# A nanobody against a helix and its neighboring strands

How does a binder cover a surface that mixes charged side chains, small nonpolar patches and exposed backbone? Covering a polar group strips away its water, and the cost must be repaid with a partner in the right place. This site on a bacterial DUF302 domain-containing protein posed that problem across a helix and the strands beside it.

The target: MPEELGFEVRLNQPYAQALENVTAALKAEGFGVVTSIDMRATFNEKLGEDFRPYTILGACNPSLAHRMLIQDPVVGLLLPCNVTVEEDAQESSVVRFANPEAILTLGGLQKDSIISEVAREARTRLEQVADALLTS

The starting nanobody: DVQLQASGGGSVQAGGSLRLSCVASQNVFSEFITGWYRQVPGSQRERVALIINDRPYYAGSVEGRFTISRDNAKNSIYLQMNNLKPEDSAVYYCRALGIDDYWGQGTQVTVSS

Residues are numbered sequentially along each chain, without an antibody numbering scheme. All structures here were computed, and every verdict on binding came from a prediction about the interface rather than a measurement.

At the outset, the target's helical Glu20 formed salt bridges with the binder's Arg47 and Arg95 and a hydrogen bond with its Tyr37. The three binding loops, CDR1 to CDR3, spread over the surrounding surface. A script chose mutations in the binder, and each design was compared with the best so far, the working design.

## Around the helix at Ala16 and Glu20

The first design, Ile52→Gln + Ile99→Asn + Asp101→Glu, had a strongly negative predicted effect. Ile52 in CDR2 had rested against the target's Ala16 and Leu19. In CDR3, Ile99 had touched the target's Val34 and hydrogen-bonded through its backbone to Lys27, which the binder's Asp101 only grazed. The mutant could not be placed reliably. Putting polar amides at nonpolar contacts may have been costly, but no single mutation could be blamed.

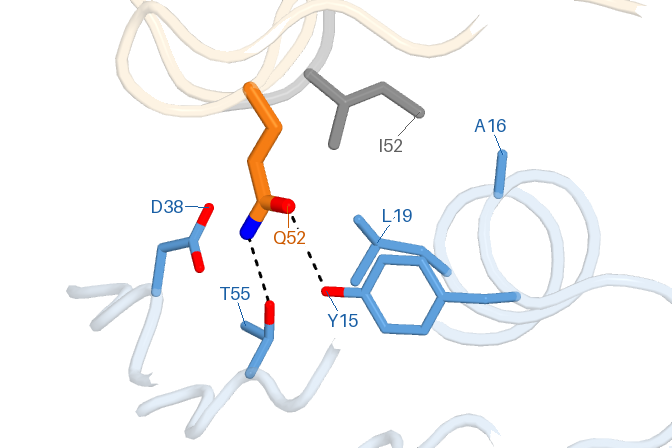
Ile52→Gln near the target's Ala16 and Leu19, with the old side chain gray, the new one orange and target residues blue. Only one of the repeated predictions is pictured each time, with dashes for its possible hydrogen bonds; the text follows the consensus of the predictions, so the two can differ.

With Leu50→Ile + Ile52→Tyr + Leu97→Val, predicted affinity was far lower. The original residues had all met the target's helix: Leu50 at Glu20, Ile52 at Ala16 and Leu19, and Leu97 at Thr23 and Ala24. Again the binding position was uncertain. All three replacements were largely hydrophobic, which suggested that shape mattered too.

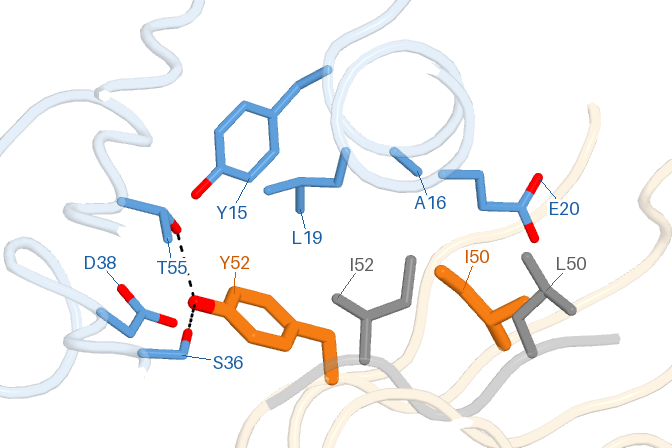
Ile52→Tyr and Leu50→Ile beside the target's Ala16, Leu19 and Glu20.

Leu50→Val on its own was expected to hurt. Leucine had lain against the target's Glu20, whereas the shorter valine made no consistent contact, and the binder's Arg47 lost its hydrogen bond to the target's Asn21. Leucine's reach probably helped support this polar cluster.

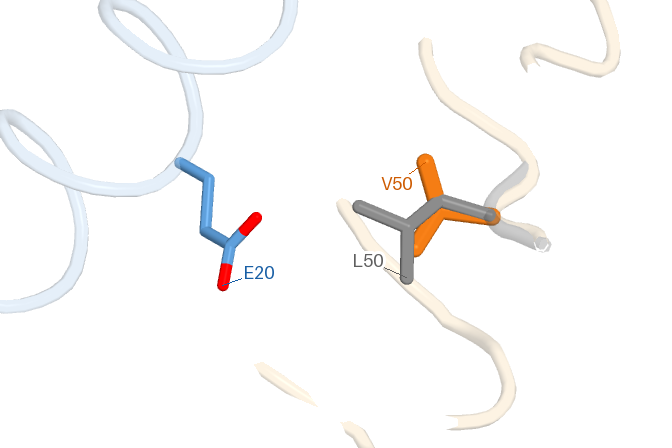
Leu50→Val beside the target's Glu20.

## Along the strand at Val33

Gly98→Arg lowered predicted affinity sharply. This CDR3 glycine had formed a backbone-to-backbone hydrogen bond with the target's Val33, and with arginine no dependable complex emerged. Glycine allows close approach and unusual backbone angles, and a long side chain may have prevented either.

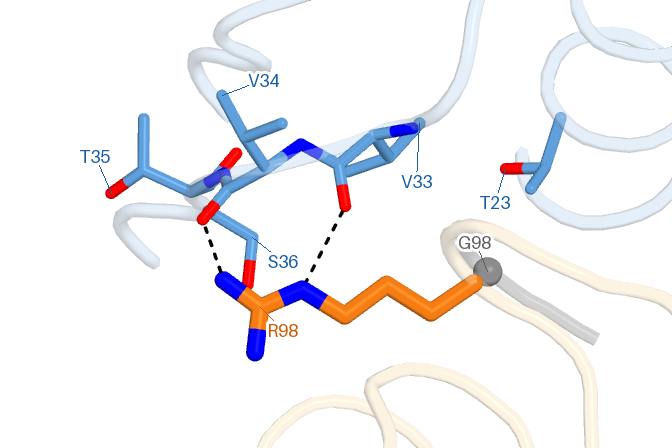
Gly98→Arg near the target's Thr23, Val33 and Val34.

For Ile99→Glu, the predicted effect was positive. Glutamate kept the backbone hydrogen bond to the target's Lys27 and the contact with its Val34, and added a backbone-to-backbone bond with its Val33. Since the new bond used main-chain atoms, the gain may have come from how the loop settled along the strand. This became the working design.

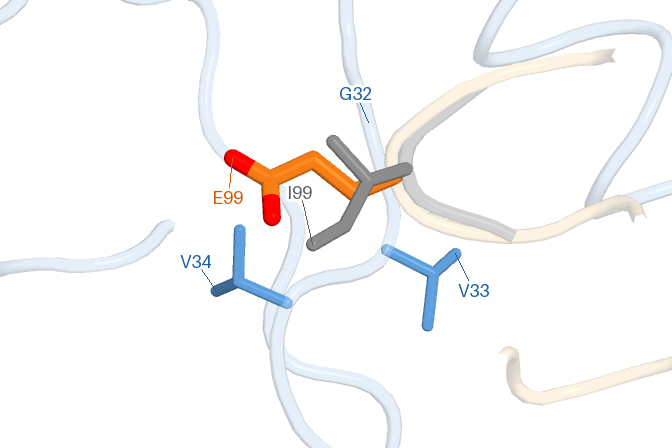
Ile99→Glu alongside the target's Gly32, Val33 and Val34.

Phe32→Trp + Leu97→Met + Asp100→Glu was expected to hurt badly. In CDR1, tryptophan retained phenylalanine's contacts with the target's Leu19, Thr23, Val33, Ser36, Thr55 and Leu57, and gained a hydrogen bond to Thr23. Methionine added the target's Glu20 to leucine's contacts, and Glu100 preserved the salt bridge to its Lys27. The one visible loss was a hydrogen bond from the binder's Asn53 to the target's Thr55, so the contacts did little to explain so large a drop.

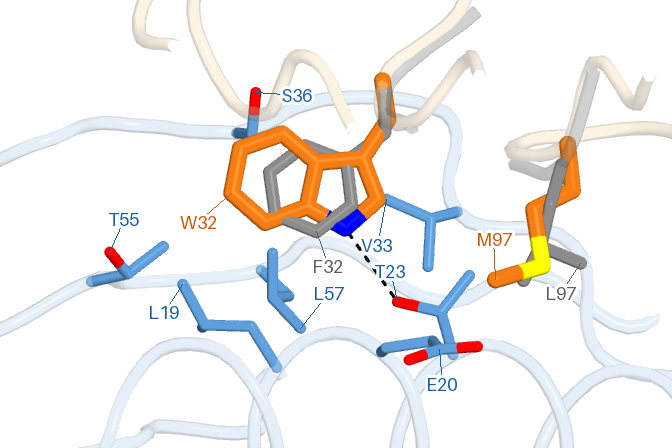
Phe32→Trp and Leu97→Met among the target's Leu19, Glu20, Thr23, Val33 and Leu57.

## CDR2 and the target's Asp38

Arg55→Glu left predicted affinity about the same. The binder's arginine had only brushed the target's Asp38, and glutamate made no lasting contact. Reversing a charge apparently mattered little when the side chain was so loosely engaged. The working design kept arginine.

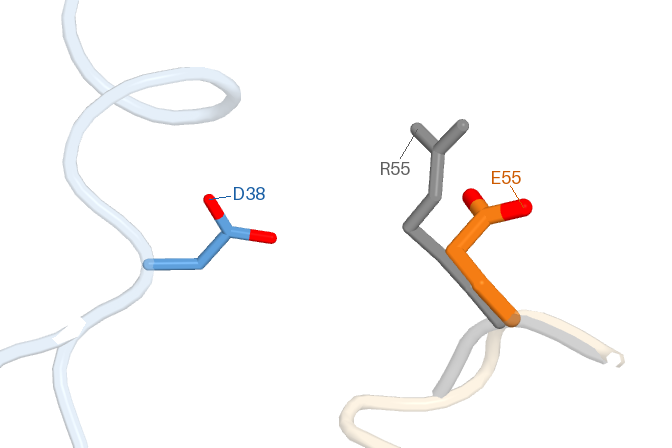
Arg55→Glu near the target's Asp38.

Asn53→Gly + Arg55→Lys gave higher predicted affinity. Asn53 had hydrogen-bonded to the target's Ser36 and Thr55 and touched its Asp38, and glycine gave all that up. Lys55, however, formed the salt bridge with Asp38 that arginine had not. Perhaps glycine freed the loop to bring the charges together, although neither mutation was tested alone. Both were carried forward.

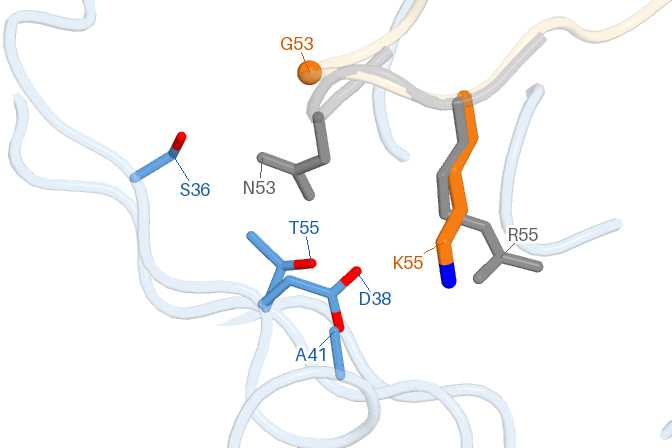
Asn53→Gly and Arg55→Lys near the target's Ser36, Asp38 and Thr55.

## The helix face from Glu20 to Lys27

The predicted effect of Asp100→Asn was roughly neutral. The binder's salt bridge to the target's Lys27 faded to a glancing contact, suggesting that this pair contributed little, as is common for charges that water can reach. Aspartate stayed.

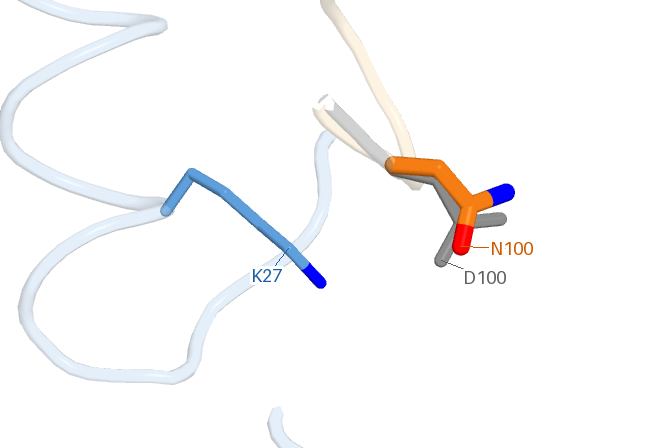
Asp100→Asn beside the target's Lys27.

Predicted affinity fell steeply with Ile33→Tyr. This CDR1 isoleucine had sat against the target's Glu20 and Thr23, and the tyrosine version had no well-defined binding position. A large ring probably could not fit so close to the helix.

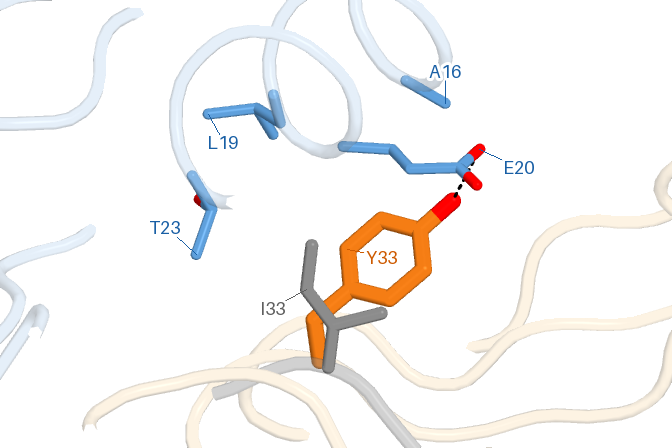
Ile33→Tyr facing the target's Leu19, Glu20 and Thr23.

Tyr57→Leu + Leu97→Ala + Gly98→Ser was strongly negative in its predicted effect. It shrank the side chains that had covered the target's Ala16 (Tyr57) and its Thr23 and Ala24 (Leu97), and replaced the glycine bonded to its Val33. The modelled complex was unreliable, and any of the three could have been responsible.

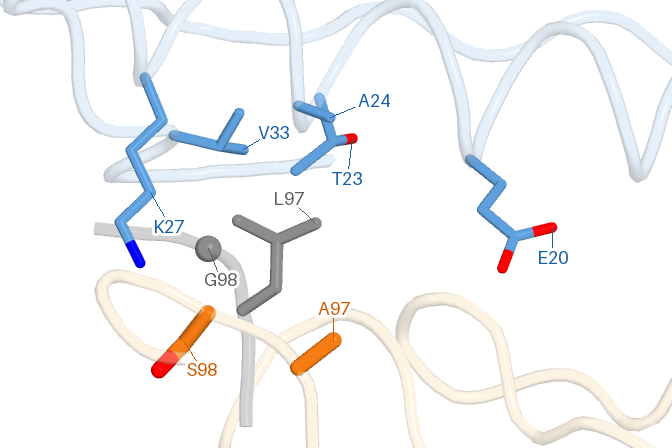
Leu97→Ala and Gly98→Ser near the target's Thr23, Ala24 and Val33.

Leu97→Phe was expected to hurt a great deal. Leucine had fitted against the target's Thr23 and Ala24, but phenylalanine yielded no trustworthy arrangement. A rigid, flat ring may suit that patch less well than a branched aliphatic chain.

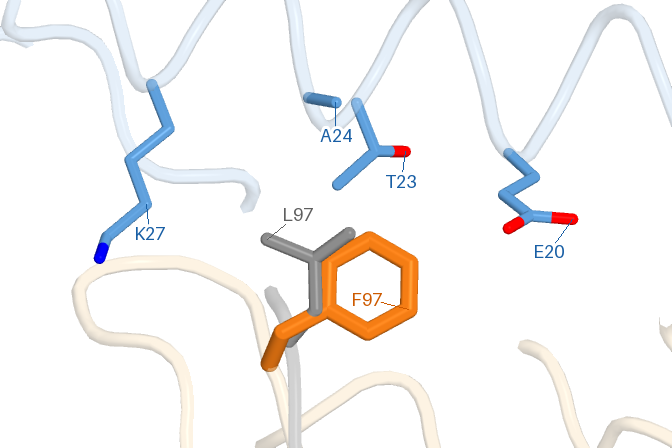
Leu97→Phe opposite the target's Thr23 and Ala24.

Leu97→Tyr likewise brought much lower predicted affinity. Tyrosine still touched the target's Thr23 and Ala24, but the binder's Asp100 lost its salt bridge to Lys27. Because losing that bridge had cost little earlier, a ring displacing the loop seemed the likelier cause.

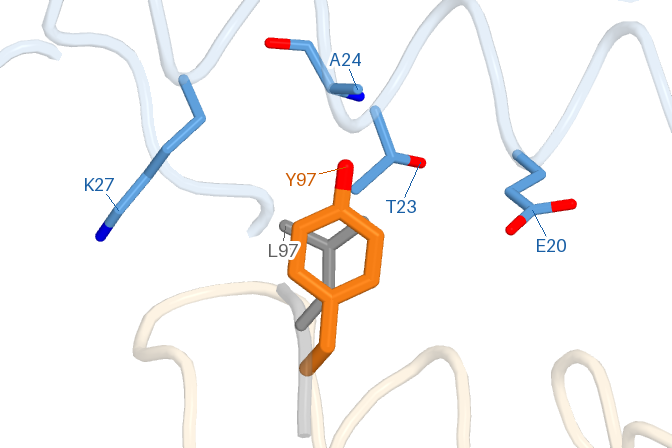
Leu97→Tyr with the target's Thr23, Ala24 and Lys27.

For Ile33→Leu + Gly98→Pro, the predicted effect was heavily negative. The mutations altered the contact with the target's Glu20 and Thr23 and the backbone pairing with its Val33, and the binder's placement became uncertain. Proline restricts the backbone and lacks an amide hydrogen, making it a plausible culprit, though leucine's different branching could also have contributed.

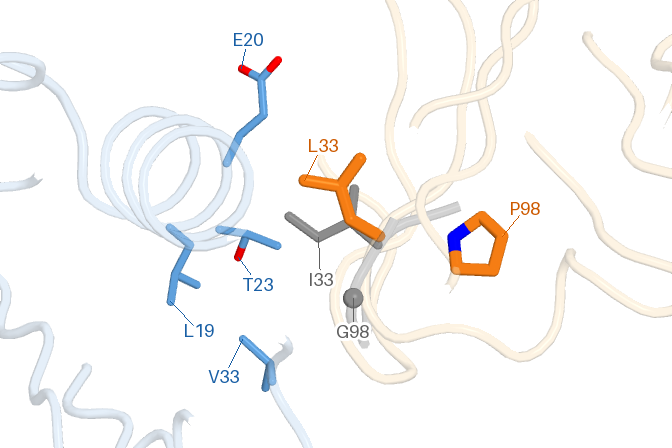
Ile33→Leu and Gly98→Pro near the target's Glu20, Thr23 and Val33.

Glu31→Tyr + Ile33→Val + Thr34→Val was expected to help. The binder's new Val33 kept isoleucine's contacts with the target's Glu20 and Thr23, while its Phe32 lost touch with Thr23. Binder positions 31 and 34 had no persistent target contact before or after. The contacts did not explain the gain, which may have reflected a change in the shape of CDR1. All three mutations were kept.

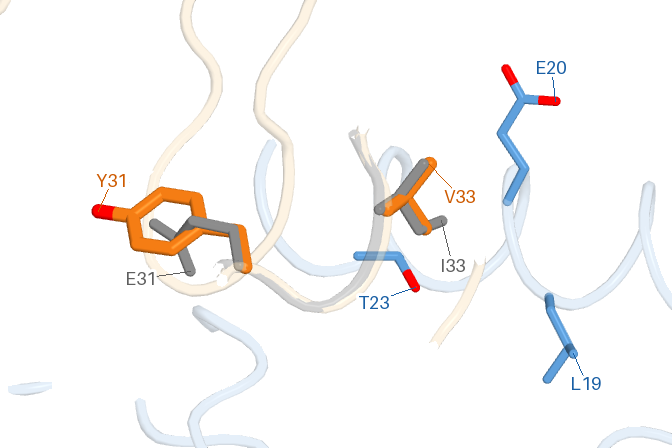
Ile33→Val and Glu31→Tyr, with the target's Leu19, Glu20 and Thr23.

## The whole interface

That last design was the best overall, combining Glu31→Tyr + Ile33→Val + Thr34→Val + Asn53→Gly + Arg55→Lys + Ile99→Glu. Its predicted affinity was far higher than the starting nanobody's, and its interface was modelled with confidence.

The final sequence: DVQLQASGGGSVQAGGSLRLSCVASQNVFSYFVVGWYRQVPGSQRERVALIIGDKPYYAGSVEGRFTISRDNAKNSIYLQMNNLKPEDSAVYYCRALGEDDYWGQGTQVTVSS

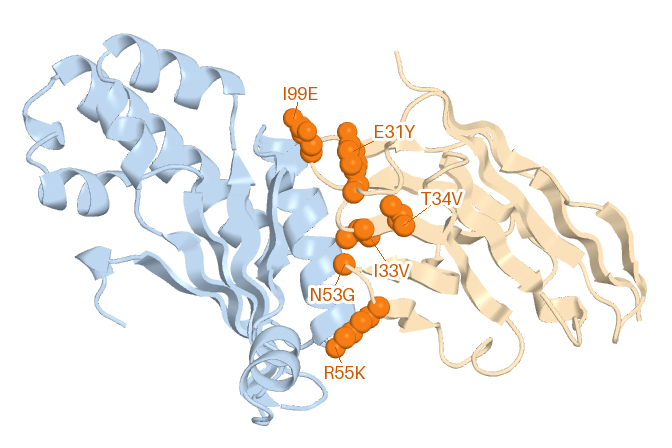
The final complex, with the target pale blue, the binder pale orange and side chains that differ from the start as orange spheres.

On the helix, the predictions favored close aliphatic fits: the binder's Leu50 against Glu20, Leu97 over Thr23 and Ala24, and a compact β-branched residue at binder position 33. The binder's Tyr37, Arg47 and Arg95 supplied polar partners for Glu20, though they were never varied. Its Phe32, Ile52 and Tyr57 covered nonpolar surface and were changed only in combinations, so their individual needs remained uncertain.

Along the strands, the predictions favored Gly98 and Glu99 for backbone pairing with the target's Val33, and Lys55, together with Gly53, for a salt bridge to its Asp38. The charge at binder position 100 appeared dispensable. They disfavored aromatic rings at binder positions 33 and 97, shortening Leu50, and replacing Gly98 with any of the residues tried.